# Fitting a minibinder to a tail completion protein

The surface this binder covers on its target, a tail completion protein, takes in one face of a helix, parts of the neighbouring strands, and loops rich in small residues. It offers tyrosine and proline rings to lean against, charged side chains to pair with, and exposed backbone for hydrogen bonds.

The target sequence is: MLNPNIEVKKWFYSHLVSATSLAVYDGIAPEGAGAEYIIMTGRTGSQDQGKSGFTSTTVIVVDIVTKNANFGYKRAETISDLVLNAINSNTSITLPATWGASSLSVESIRNLDGINPIENVFRVLITYNITITQN

The starting binder, with 63 residues and three helices, is: FSAGMSDDDIRRITRRLHDNLGFTYDELRVIIRKDPHLTPEQRAIAYRHLDEVHAEYLARAAQ

All structures and effects on binding here are computed predictions, not measurements.

At the start, binder M5, D9 and I13 gather around target P30, while binder L17, L21 and F23 surround target Y13. Each step edits the parent sequence, meaning the best design so far.

## The binder's helices

True or false: I13V/Y57W would cost the binder some predicted binding. False; it is predicted to gain, and this becomes the parent sequence. In the first helix, the smaller V13 keeps isoleucine's contacts with target Y25 and P30, while binder R16 gains a salt bridge to target D26 and a hydrogen bond to its backbone. Position 57, in the third helix, has no lasting target contact before or after. Valine may let the helix settle closer, but neither edit is tested alone.

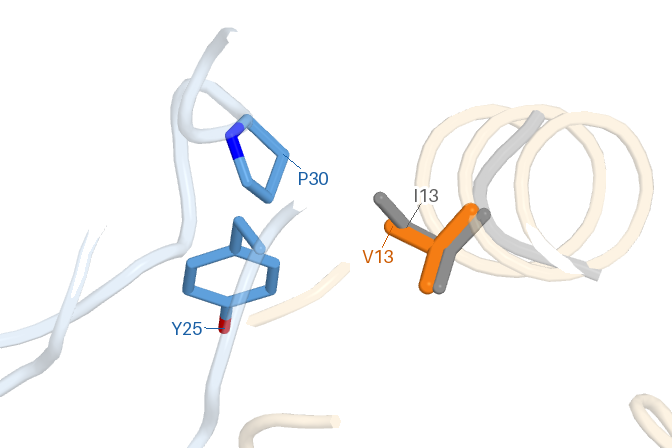
I13V beside target Y25 and P30, with the old side chain gray, the new one orange and target residues blue. These views use one predicted model apiece and draw its polar contacts as dashes; only those that persist from model to model count as bonds in the text.

What happens to binding when the binder carries D9I/R16A/L21M? It is predicted to deteriorate sharply, so the parent stays. In the parent's first helix, D9 meets target P30 and G32, R16 holds target D26 and I28, and L21 lies against target K9, Y13 and D26. The variant cannot be placed reliably. Alanine cannot form the salt bridge, though any of the edits could be responsible.

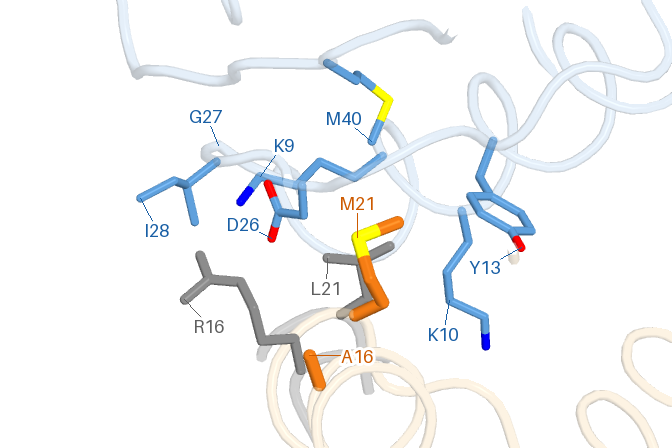
L21M and R16A with target K9, Y13, D26, I28 and M40.

If H54N were made, would you expect a stronger or weaker binder? Much weaker, by prediction, and the edit is dropped. Neither histidine nor asparagine at this third-helix position keeps in touch with the target, so the contacts do not explain the loss.

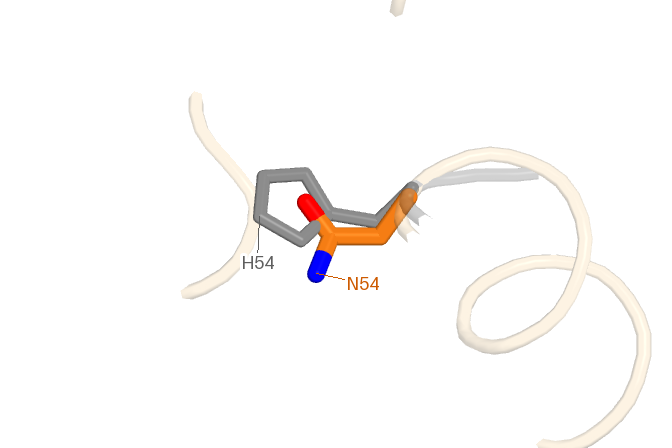
H54N, with no target residue near enough to draw.

## The N-terminal loop

True or false: F1Q would reduce predicted binding. False; it is about level, and the parent is kept. Binder F1 only grazes target A23 and Y25, and Q1 finds no regular partner. Binder S2 lets go of target G32 and A33, while binder R16 and H37 settle against target D26 and A23 respectively, perhaps an even trade.

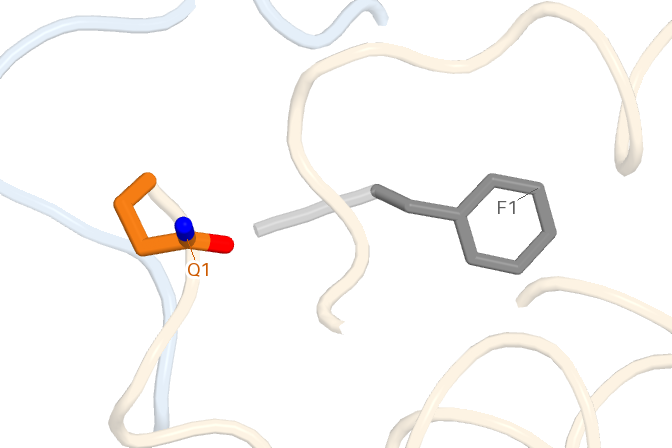
F1Q, with the old binder laid onto the new pose and no target residue near enough to draw.

What happens to binding with F1Q/G4N/T14V? It is predicted to improve, and all three edits are carried forward. Where G4 only brushes target G32, N4 forms a backbone-to-backbone hydrogen bond with it. Q1 shifts toward target G34 and A35, and position 14, in the first helix, stays off the interface. Binder A3 takes over target A33 from S2, which also loses its bond to target G32. Binder R16 nestles against target D26, and binder H37 bonds to the backbone of target A23. Replacing a flexible glycine may steady the loop, although G4N is not isolated.

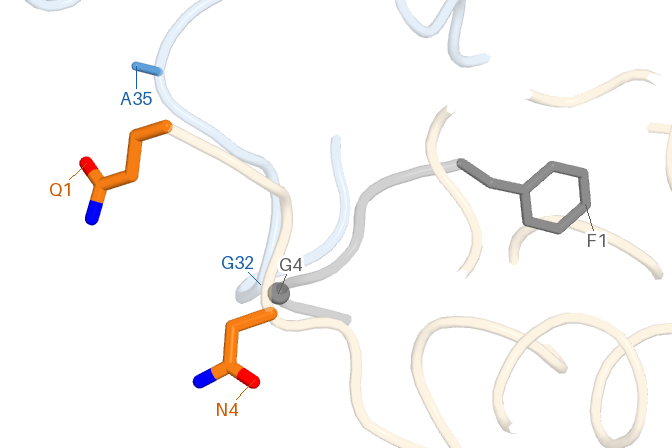
F1Q and G4N near target G32 and A35, with the old binder laid onto the new pose.

## Around the target's tyrosines

Would F23Q make a stronger or weaker binder? A far weaker one is predicted, and the parent stands. F23, in the loop after the binder's first helix, rests on target K10 and Y13, whereas the variant has no dependable placement. A polar amide is probably a poor substitute for a ring lying against a tyrosine and a lysine's carbon chain.

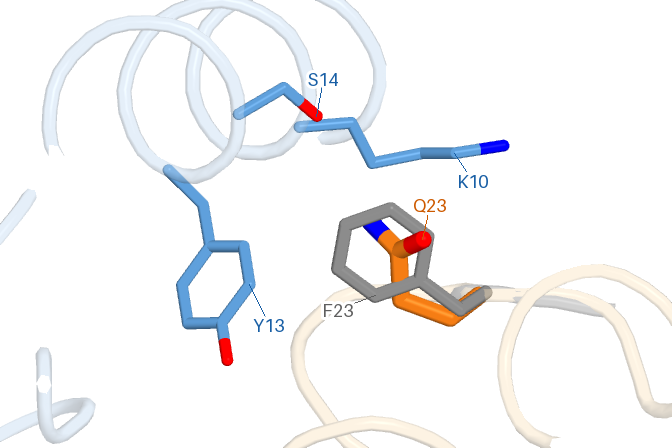
F23Q laid onto the earlier pose, beside target K10, Y13 and S14.

True or false: V13R would cost the binder some modelled binding. True, a great deal, and the edit is discarded. Valine sits against the rings of target Y25 and P30; with arginine, no convincing complex emerges. A long, charged side chain likely fits neither the space nor its nonpolar character.

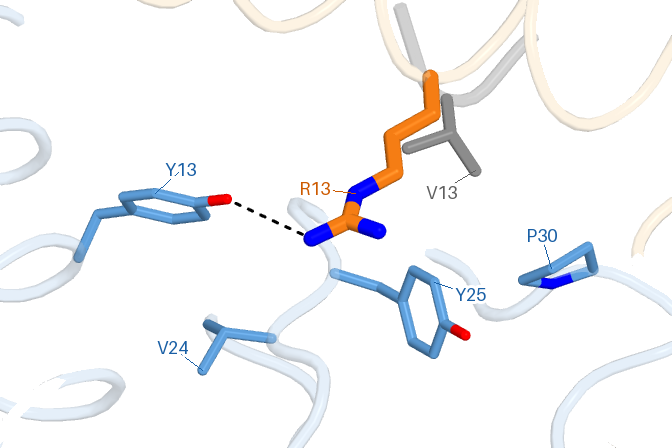
V13R among target Y13, V24, Y25 and P30.

How does binding respond to M5I/L21E? It is predicted to fall steeply, leaving the parent unchanged. The parent's loop residue M5 covers target P30 and G32, and its L21 touches target K9, Y13, D26 and M40. The variant's position is uncertain. Glutamate would bring negative charge next to target D26, a plausible penalty, though M5I may contribute.

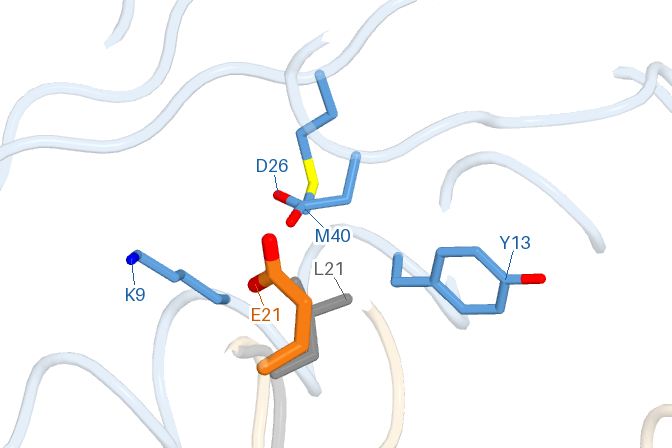
L21E laid onto the earlier pose, with target K9, Y13, D26 and M40.

If F23W were made, would you call the result stronger or weaker? Much weaker in the prediction, so F23 stays. Its contacts with target K10 and Y13 give way to an unresolved binding mode. Since glutamine also fares badly, the site seems to need phenylalanine's size and shape as well as its nonpolar surface.

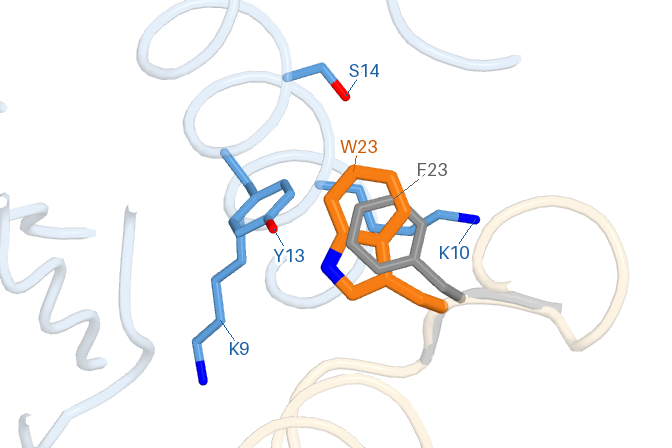
F23W laid onto the earlier pose, with target K9, K10, Y13 and S14.

True or false: S2Q/F23M would lower predicted binding. True, by a wide margin, and neither edit is kept. Binder S2 only skims target G34, while F23 lies firmly against the target helix, and the variant docks unreliably. Methionine is nonpolar but lacks a flat ring, making it the likelier cause without clearing S2Q.

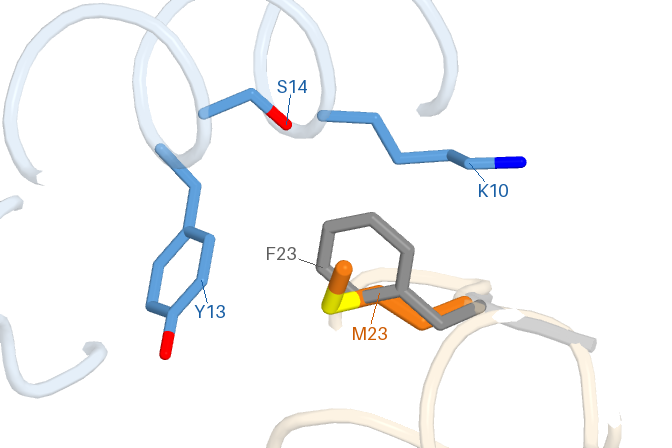
F23M laid onto the earlier pose, beside target K10, Y13 and S14.

What happens when the binder carries Q1I/V13Y? Predicted binding drops heavily, and the parent remains. Its Q1 has only glancing contact with target G34 and A35, while V13 is tucked against target Y25 and P30. No trustworthy arrangement is found for the variant. Tyrosine may crowd that site, as arginine seems to.

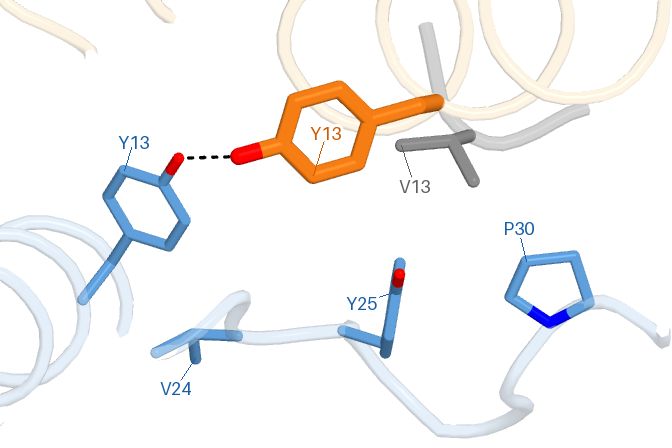
V13Y among target Y13, V24, Y25 and P30.

Would V13L/F23S give a stronger or weaker binder? Far weaker, as computed, and it is set aside. The edits alter the contacts with target Y25 and P30 and with target K10 and Y13 together, leaving no clear placement. Serine's lack of a ring could be enough to explain this, so the step says little about leucine.

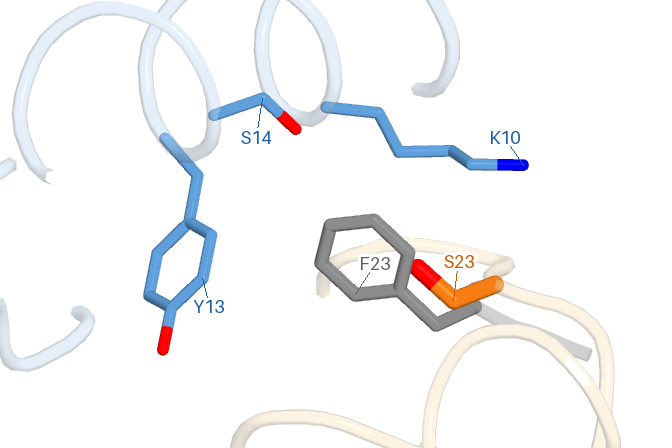
F23S laid onto the earlier pose, beside target K10, Y13 and S14.

True or false: M5N/L21V/G22R would give up some predicted binding. True; much is lost, and the parent holds. The variant has no settled position. Asparagine and valine offer less nonpolar surface where M5 covers target P30 and L21 reaches target Y13 and M40. Arginine adds positive charge where loop residue G22 passes close to target I6 and K10. Any of these could matter.

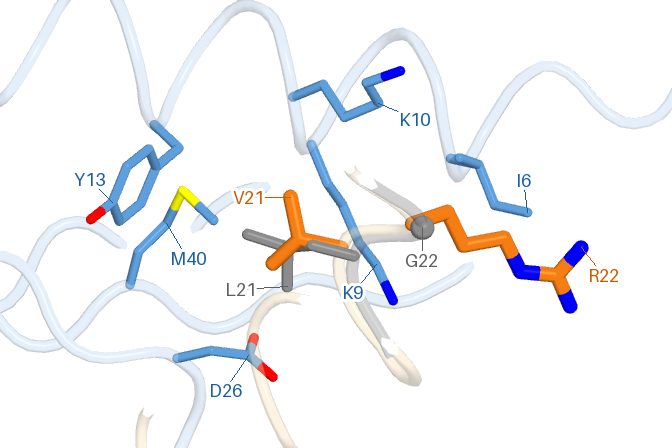
L21V and G22R laid onto the earlier pose, with target I6, K9, K10, Y13, D26 and M40.

What becomes of binding with N20H/F23D/E27D? It is expected to deteriorate severely, so the edits are dropped. In the parent, first-helix N20 lightly touches target D26, F23 leans on target K10 and Y13, and second-helix E27 forms a salt bridge with that lysine. The variant's contacts cannot be assigned. Losing the ring and shortening the acid may both hurt, despite the added negative charge near a lysine.

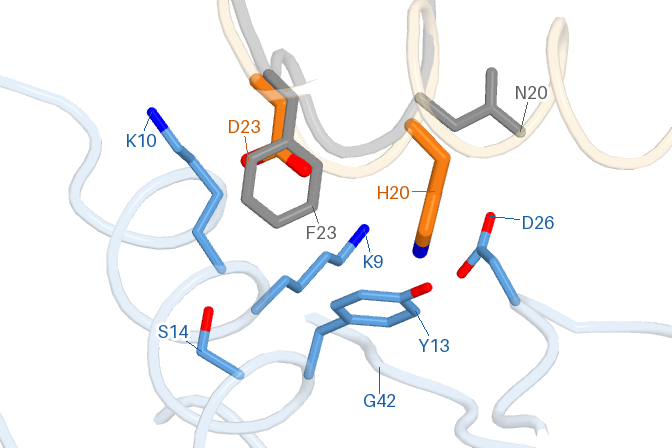
F23D and N20H laid onto the earlier pose, with target K9, K10, Y13 and D26.

## The target's loops and their neighbours

If A3H/M5I/F23D were made, would the binder be stronger or weaker? Much weaker, by prediction, and the parent is retained. Its A3 and M5 line the target loop at A33, P30 and G32, but the variant finds no reliable fit. Because F23 is replaced too, the N-terminal edits cannot be judged separately.

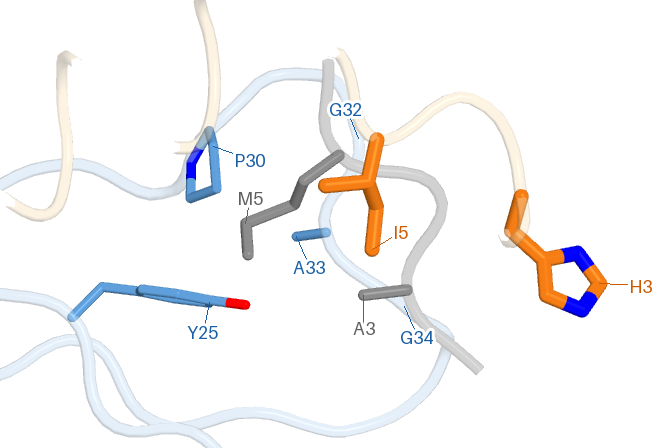
M5I and A3H laid onto the earlier pose, with target Y25, P30, G32, A33 and G34.

True or false: F23D/H37I would weaken modelled binding. True, greatly, and the pair is left behind. Binder H37, in a loop, hydrogen-bonds to the backbone of target S21 and A23 and rests against target L22 and A23. Isoleucine's side chain cannot hydrogen-bond, but losing the F23 ring might alone account for the variant's uncertain docking.

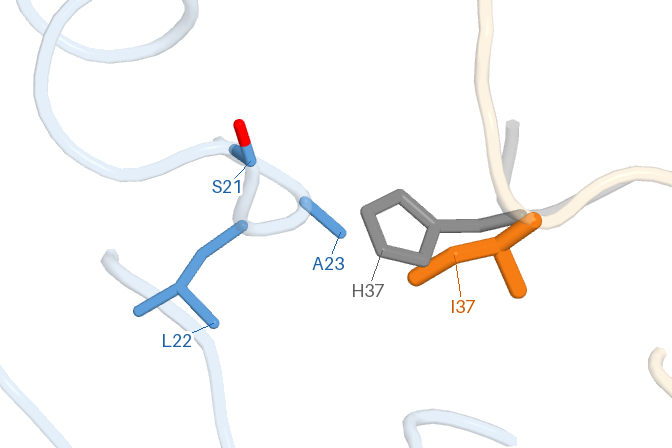
H37I laid onto the earlier pose, beside target S21, L22 and A23.

What happens to binding with Q1F/V13I/Y47F? It is predicted to decline sharply, and the parent stays. F1 drifts back toward target A23 and Y25, I13 still meets target Y25 and P30, and third-helix position 47 remains out of steady contact. Binder S2 reclaims target G32 and A33 at the expense of binder N4 and A3, and R16 lies less snugly on target D26. This undoes some earlier gains, although Y47F could also play a part.

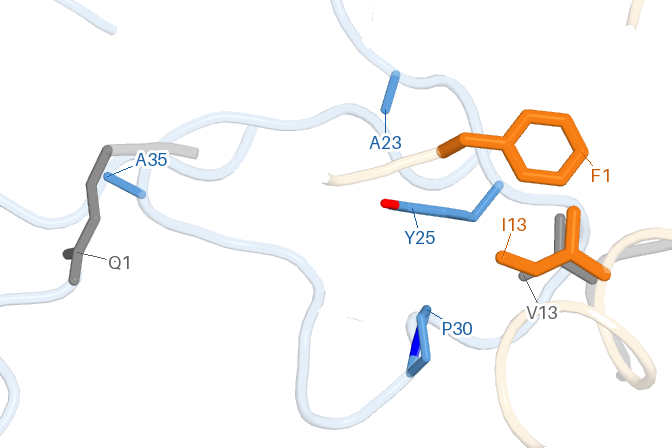
V13I and Q1F with target A23, Y25, P30 and A35.

Would A3N make a stronger or weaker binder? Stronger, according to the prediction, and it becomes the parent sequence. N3 rests against target A33 just as alanine does, but binder M5 gains a backbone-to-backbone hydrogen bond with target G32. Asparagine may favor a loop shape that lines up the two backbones.

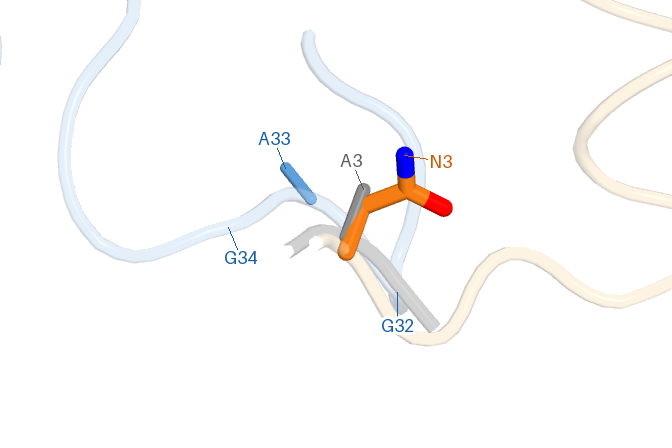
A3N beside target G32, A33 and G34.

## The whole interface

The best design carries F1Q/A3N/G4N/I13V/T14V/Y57W and is predicted to bind far better than the start.

Its sequence is: QSNNMSDDDIRRVVRRLHDNLGFTYDELRVIIRKDPHLTPEQRAIAYRHLDEVHAEWLARAAQ

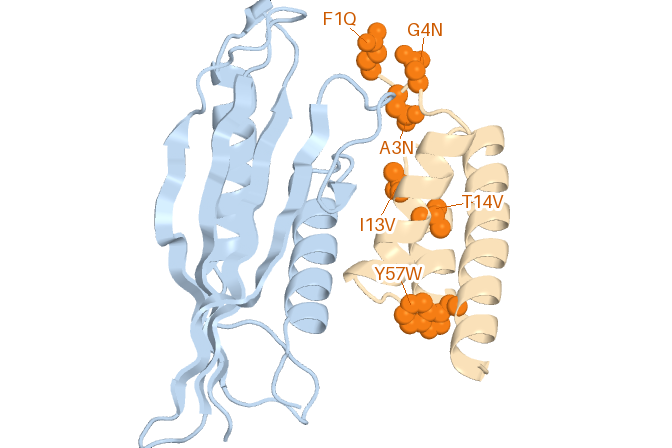
The final complex, with the target pale blue, the binder pale orange and side chains that differ from the start as orange spheres.

The predictions favor closely fitted nonpolar side chains at the centre of this site. Binder position 23 does best with phenylalanine against target K10 and Y13, and position 13 with a compact valine against target Y25 and P30. Binder M5, L17 and L21 extend that surface, though none is tested alone.

Around them, the favored design keeps polar partners, also untested singly: binder R16 for target D26, binder E27 for target K10, and binder D9 and H37 for exposed target backbone. Asparagines at binder positions 3 and 4 accompany backbone pairing with target G32.

The predictions argue against replacing F23, even with a larger ring, and against bulk or charge at position 13. Less directly, they discourage an acid at position 21. They also favor keeping binder H54, which matters despite having no steady contact with the target.